Substitutions in a minibinder against a DUF7831 domain-containing protein

The binder covers a surface of the DUF7831 domain-containing protein formed by its N-terminal strand, a second strand, and nearby loops and helices. The strands offer mostly hydrophobic side chains, while the helices add polar and charged ones. All structures and binding outcomes here are computed predictions, and none comes from an assay.

Target sequence: MPVLFQHHIARRDLRRNIDVLYVFGDNVARYGDGGQAAEMRNEPNGIGVATKYLPSMSEDAFFTNDPAAVEAQNRIIDQDMKPLFDKVKQGGIVIIPAAGLGTERAELRLRSPETWNYLQDKISALIRTANMFDKETKQ

Starting 65-residue binder: MKIHVIHHEDGFVVLAPKEKEEKVIELGYGDKLVTEESDDYDANPELWIGVSLTEEEKDKLLAAL

Each candidate is built on and compared with the incumbent, the best design so far, which is initially the starting binder. Substitutions always refer to the binder.

The first candidate, p.Glu9Trp/p.Lys20Asn, changes a loop glutamate whose backbone hydrogen-bonds to target Arg16 and a helix lysine with no stable contact. It is predicted to bind about as tightly as the incumbent. Trp9 keeps the bond, presumably because a backbone interaction depends little on the side chain.

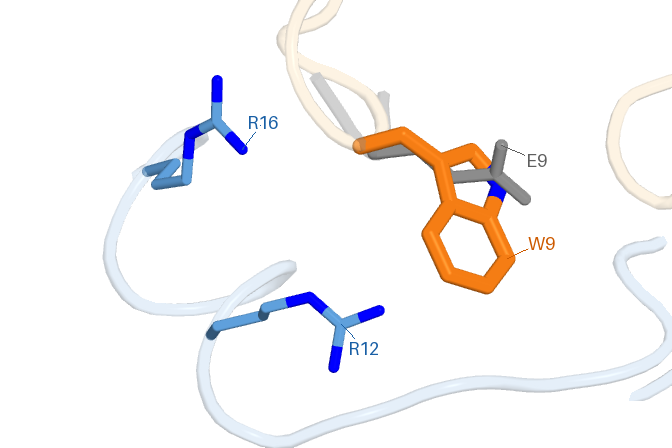
The p.Glu9Trp site with target Arg12 and Arg16, showing the old side chain in gray, the new in orange and target residues in blue. In every panel, a dashed line is a polar contact in that particular model; the text follows the consensus of the predictions, so the two can differ.

In p.His4Thr/p.Tyr41Lys, the outgoing strand residues rest against target Met1 and Ile93 (His4) and graze target Leu4 and Phe5 (Tyr41). Modelled binding is likely on par with the incumbent. The candidate cannot be placed reliably, so contacts offer no explanation.

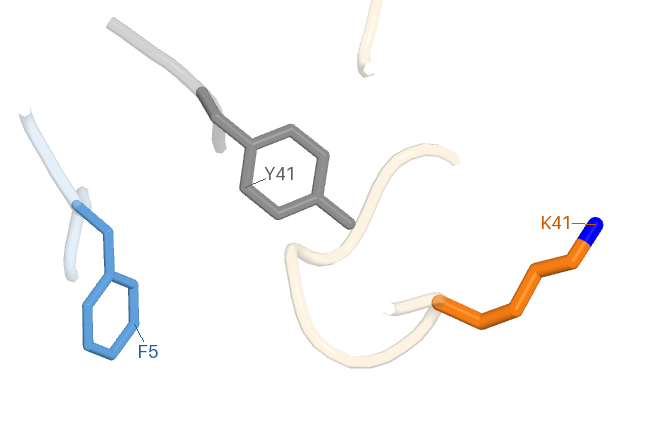
The p.Tyr41Lys site near target Phe5, with the candidate laid onto the earlier pose.

Candidate p.Lys2His/p.His4Met replaces the same histidine and a loop lysine that brushes target Thr137. The pair amounts to a neutral change in predicted binding. Met4 still lies against target Met1 and Ile93, suggesting that either side chain can cover this nonpolar patch, while His2 remains peripheral.

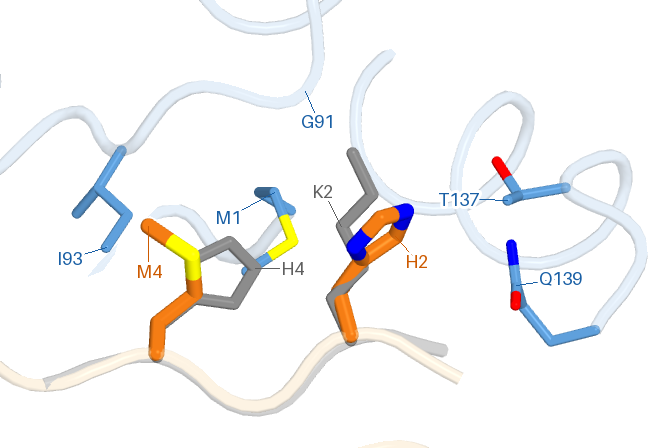
The p.Lys2His/p.His4Met sites with target Met1, Gly91, Ile93, Thr137 and Gln139.

In p.Leu47Val/p.Trp48Tyr, the loop leucine skims target Asn131 and Lys135, while the strand tryptophan covers target Met1, Pro2 and Asp134 and hydrogen-bonds to the aspartate. The candidate is expected to bind about as tightly as the incumbent. Its placement is too uncertain to show whether tyrosine takes over those contacts.

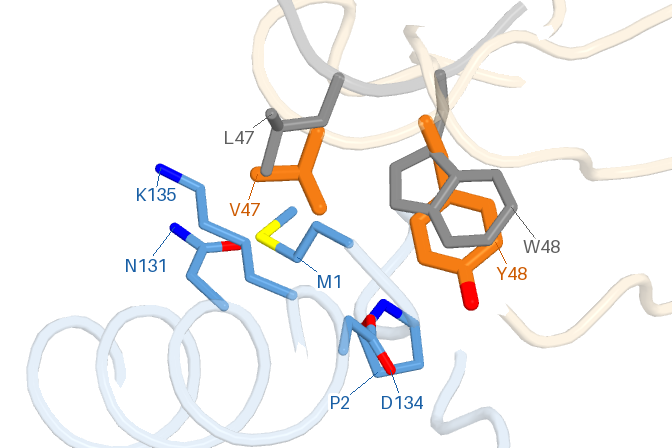
The p.Leu47Val/p.Trp48Tyr sites with target Met1, Pro2, Asn131, Asp134 and Lys135.

Candidate p.Glu9Gln/p.Glu19Asp alters the loop residue bonded to target Arg16 and a helix residue just reaching target Gln139. Computed binding is likely level with the incumbent. The Gln9 backbone bonds to target Arg12 and Arg16, and Asp19 has no stable contact. A negative charge at binder position 9 appears dispensable.

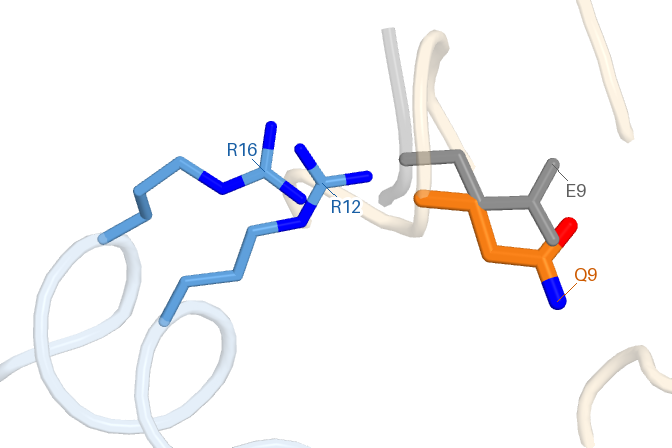
The p.Glu9Gln site with target Arg12 and Arg16.

The pair p.Lys20His/p.Asp39His changes the noncontacting helix lysine and a loop aspartate lying against target His8. Its predicted effect is neutral. His20 stays clear of the interface and His39 rests on target His7, perhaps trading one contact for a comparable one.

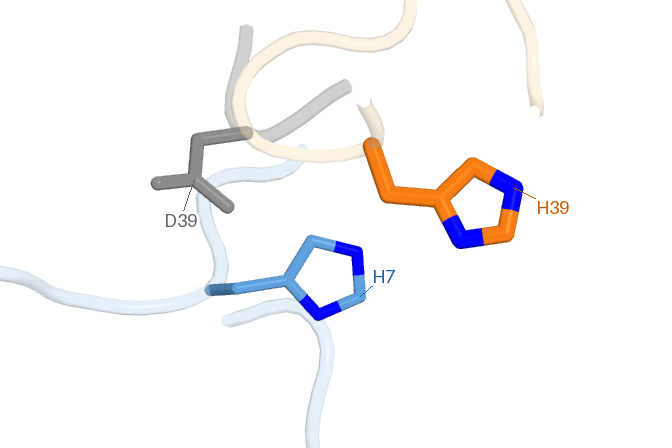
The p.Asp39His site by target His7, with the old binder laid onto the new pose.

Candidate p.Asn44His/p.Trp48Phe replaces side chains that hydrogen-bond to target Asn131 and Asp134, respectively. It is predicted to hold the target about as tightly as the incumbent. Both bonds disappear, but Phe48 still covers target Met1, Pro2 and Asp134. The bonds may add little here, as is common where water competes for polar groups.

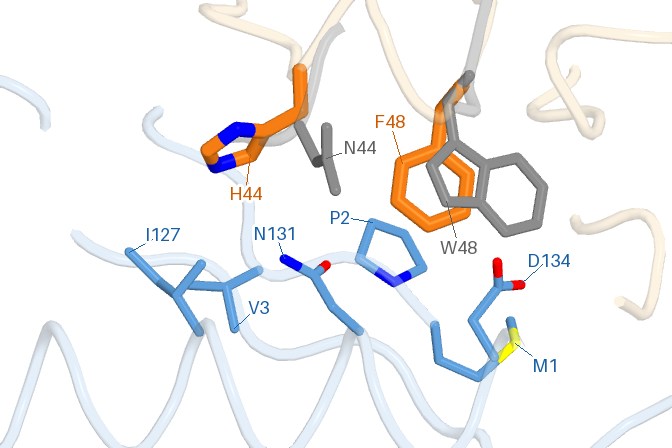
The p.Asn44His/p.Trp48Phe sites with target Met1, Pro2, Asn131 and Asp134.

In p.Glu19Asp/p.Leu47Asp, both original residues make only glancing contact, Glu19 with target Gln139 and Leu47 with target Asn131 and Lys135. Modelled binding likely matches the incumbent. Asp47 sits near the like charge of target Asp134, a cost possibly offset by a new backbone bond between binder Asp40 and target His7.

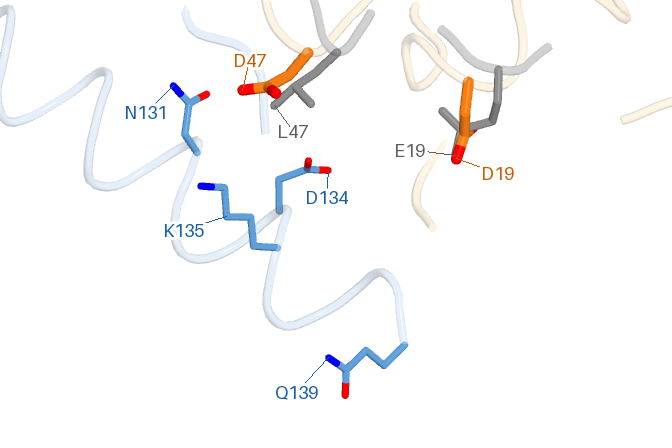
The p.Glu19Asp/p.Leu47Asp sites with target Asn131, Asp134, Lys135 and Gln139.

Candidate p.Met1Ser/p.Trp48Asn removes the terminal methionine lying against target Asp134 and the tryptophan covering target Met1, Pro2 and Asp134. The change is neutral for computed binding. Ser1 meets target Lys138, while Asn48 touches target Met1 and bonds to its backbone, which may compensate for the lost ring.

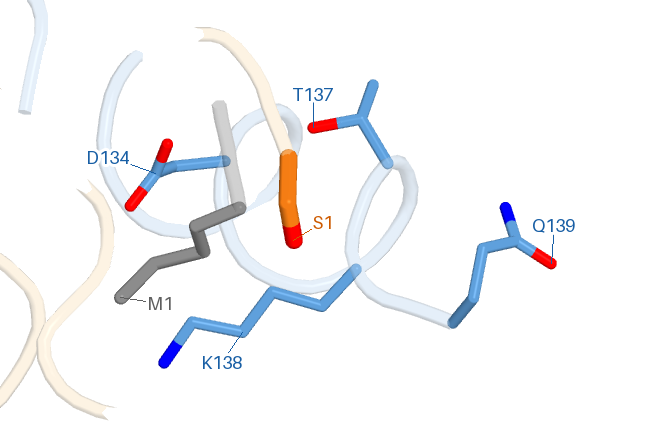
The p.Met1Ser site with target Asp134, Thr137, Lys138 and Gln139.

The pair p.Leu15Ile/p.Asp42Ile changes a second-strand leucine resting on target Met1 and a third-strand aspartate grazing target Val3 and Leu4. It is predicted to bind more tightly and becomes the incumbent. Ile15 lies against target Pro2 and Leu4, while Ile42 lightly touches target Pro2, Val3 and Leu4. Isoleucine favors strands and plausibly suits this nonpolar stretch better than a carboxylate, although neither substitution is tested alone.

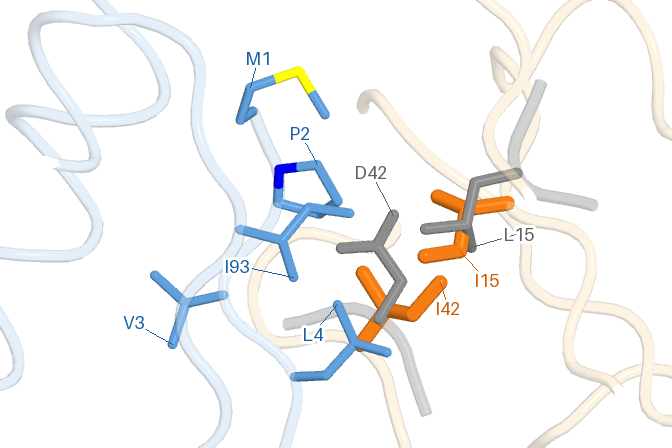
The p.Leu15Ile/p.Asp42Ile sites with target Met1, Pro2, Val3, Leu4 and Ile93.

Candidate p.Ile6Leu/p.Ile42Tyr replaces that new Ile42 and the first-strand Ile6, which sits loosely among target Leu4, Gln6, Asn17, Val20, Ile93 and Ile95. Modelled binding is likely looser than the incumbent's. Leu6 meets target Ile93 and Tyr42 pairs with target Phe5, but the binder shifts and its His8 loses bonds to target Gln6 and His7. The altered shapes may disturb the wider fit.

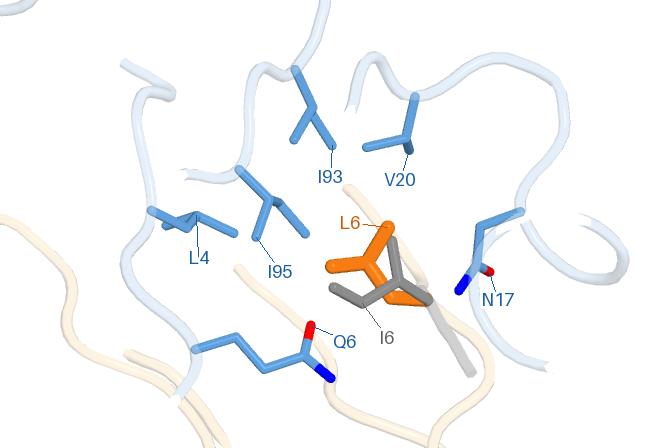
The p.Ile6Leu site with target Leu4, Gln6, Asn17, Val20, Ile93 and Ile95.

In p.Ile6His/p.Ile42Gly, the same isoleucines, both near target Leu4, are exchanged. The result is a large downgrade in predicted binding. No reliable arrangement emerges, though histidine adds polarity at a largely hydrophobic site and glycine could loosen the strand.

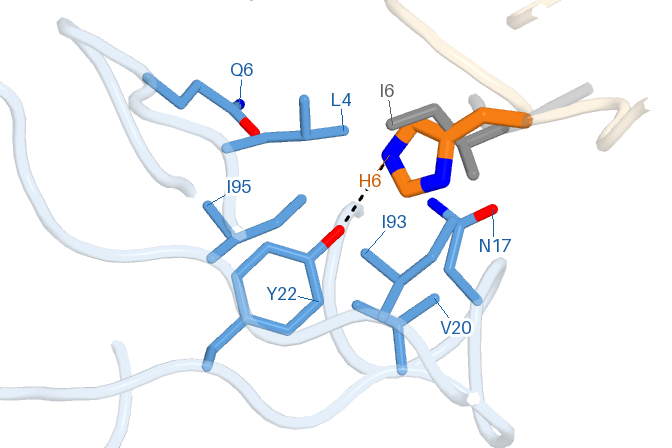
The p.Ile6His site with target Leu4, Val20, Tyr22, Ile93 and Ile95.

Candidate p.His4Met/p.Asp10Gln changes the histidine against target Met1 and Ile93 and a loop aspartate salt-bridged to target Arg12. It is expected to bind about as tightly as the incumbent. Met4 adds contact with target Pro2, whereas the salt bridge and nearby backbone bonds from binder Glu9 vanish. The gains and losses may cancel.

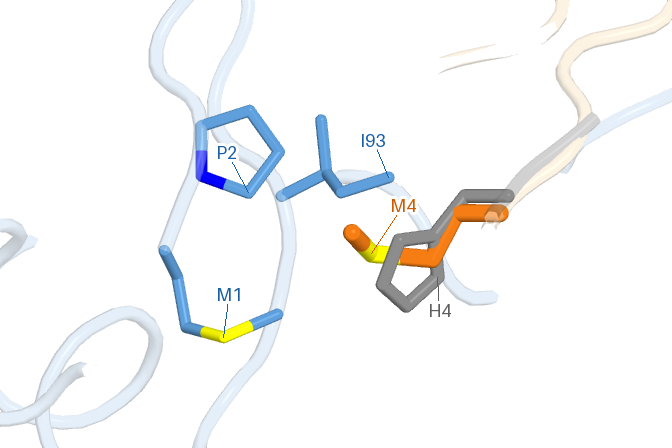
The p.His4Met site with target Met1, Pro2 and Ile93.

The pair p.Ile6Asp/p.His7Tyr alters the loosely seated isoleucine and its neighbor, which lies against target Arg16 and bonds through its backbone to target Asn17. Computed binding is likely far looser than the incumbent's. The complex is unresolved. Burying a charge among hydrophobic side chains is a plausible cause, but the tyrosine may contribute.

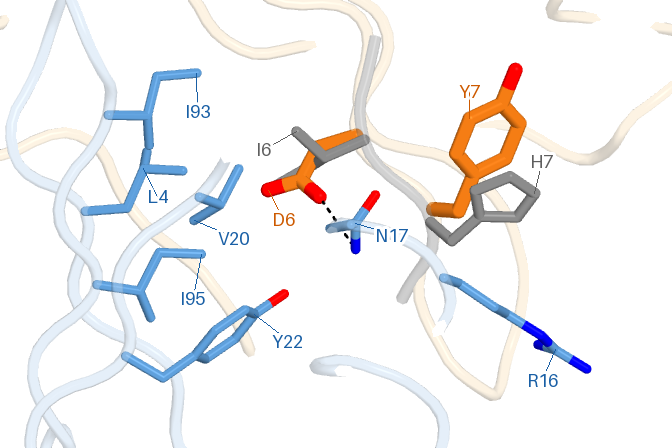
The p.Ile6Asp/p.His7Tyr sites with target Leu4, Arg16, Asn17, Val20, Ile93 and Ile95.

Candidate p.Asp40Ile/p.Trp48Asn replaces a third-strand aspartate that touches target Gln6 and hydrogen-bonds to target His7, along with the tryptophan over target Met1, Pro2 and Asp134. It is a large upgrade in predicted binding and becomes the incumbent. Ile40 spans target Leu4 and Gln6, binder Asp39 gains bonds to target His8, and Asn48 retains only target Pro2. Added hydrophobic contact at position 40 is a plausible reason, since Asn48 also appears in an earlier neutral pair, but the effects are not separated.

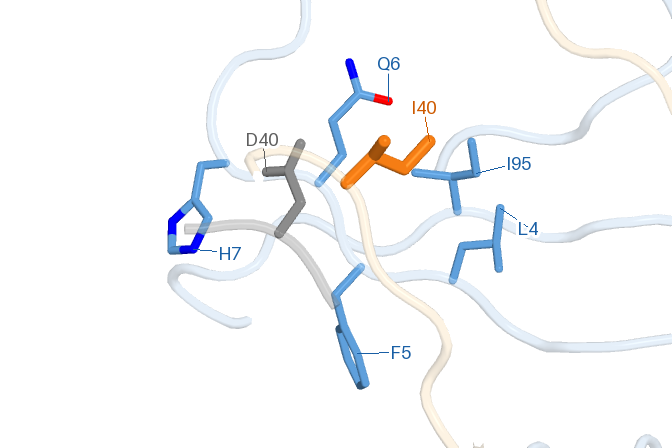
The p.Asp40Ile site with target Leu4, Phe5, Gln6, His7 and Ile95.

In p.Met1Asn/p.Asn48Trp, the outgoing methionine rests on target Lys138 and the asparagine on target Pro2. The candidate is predicted to bind more tightly than the incumbent and succeeds it. Trp48 covers target Met1 and Pro2 and bonds to the former's backbone, while binder Asn44 gains bonds to the backbone of target Met1 and Val3. Asn1 only brushes target Asp134. The ring may seat the target's N-terminus better, although either substitution could contribute.

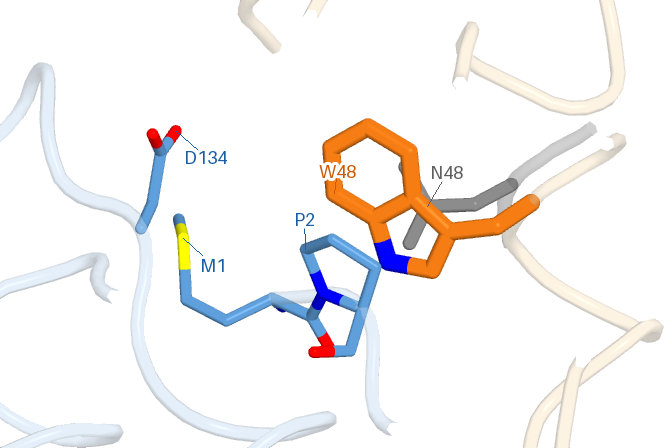
The p.Asn48Trp site with target Met1, Pro2 and Asp134.

Candidate p.Ile6Trp/p.Tyr41Trp enlarges the lightly contacting Ile6 and a tyrosine that now lies against target Phe5 and pairs with its backbone. Modelled binding is likely far weaker than the incumbent's. Trp41 preserves those interactions, and Trp6 presses on target Leu4, Asn17, Val20, Ile93 and Ile95, yet binder Asn44 loses its bonds to the target backbone. The added contact may reflect crowding.

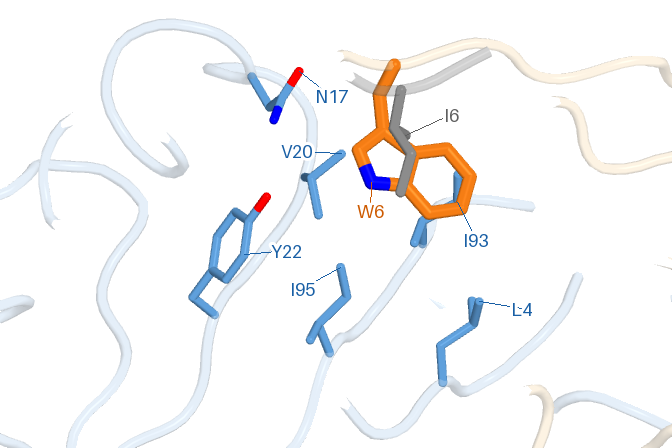
The p.Ile6Trp site with target Leu4, Asn17, Val20, Tyr22, Ile93 and Ile95.

The pair p.Ile6Trp/p.Asn44Val changes the same isoleucine and the loop asparagine bonded to target Met1, Val3 and Asn131. It is a large downgrade in computed binding. The binder shifts, neither new residue holds a stable contact, and the salt bridge to target Arg12 is lost. Both tryptophan's bulk and valine's lack of side-chain hydrogen bonding could be responsible.

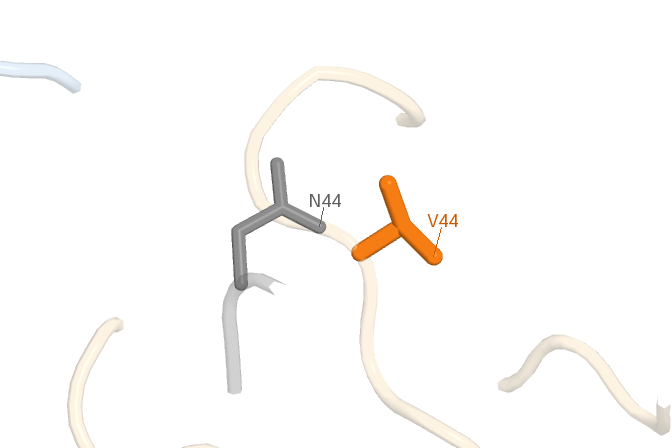
The p.Asn44Val site, with the old binder laid onto the new pose and no target residue near enough to draw.

Candidate p.Lys2Arg/p.Ile40Met replaces a lysine now lacking stable contact and the isoleucine against target Leu4 and Gln6. It is predicted to bind about as tightly as the incumbent, which is retained. Met40 keeps the same partners, suggesting that another nonpolar side chain can serve. Arg2 forms a salt bridge with target Asp134, without evident net benefit.

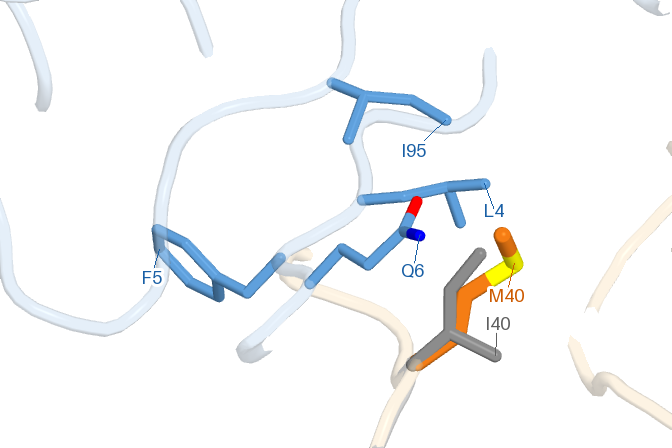
The p.Ile40Met site with target Leu4, Phe5, Gln6 and Ile95.

The best design overall is p.Met1Asn/p.Leu15Ile/p.Asp40Ile/p.Asp42Ile, with Trp48 restored. It is predicted to bind far more tightly than the starting binder, and its interface is modelled with confidence.

Final sequence: NKIHVIHHEDGFVVIAPKEKEEKVIELGYGDKLVTEESDIYIANPELWIGVSLTEEEKDKLLAAL

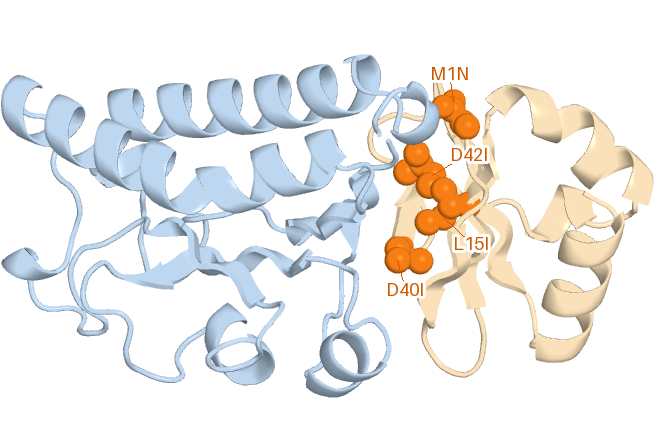
The whole final complex, with the target in pale blue, the binder in pale orange and side chains that differ from the start as orange spheres.

The predictions favor a binder that follows the target's N-terminal strand, pairing the backbones of binder Asp39, Tyr41 and Ala43 with target His7, Phe5 and Val3. They favor nonpolar side chains around target Leu4, with isoleucine at binder positions 15 and 42 and isoleucine or methionine at 40. In the best design, binder Trp48 and Asn44 hold the target's N-terminus, though both positions tolerate change in the starting binder. Binder His4 covers target Pro2 and Ile93, where methionine also appears to fit, and binder His7, Glu9 and Asp10 engage the polar patch of target Arg12, Arg16 and Asn17.

The predictions also favor keeping isoleucine at binder position 6 despite its light contacts. Every candidate that replaces it fares worse, and far worse with a polar, charged or bulky residue, although each carries a second substitution. Aspartate at binder positions 40 and 42 appears best avoided, while the changes tried at positions 2, 19 and 20 bring no predicted gain.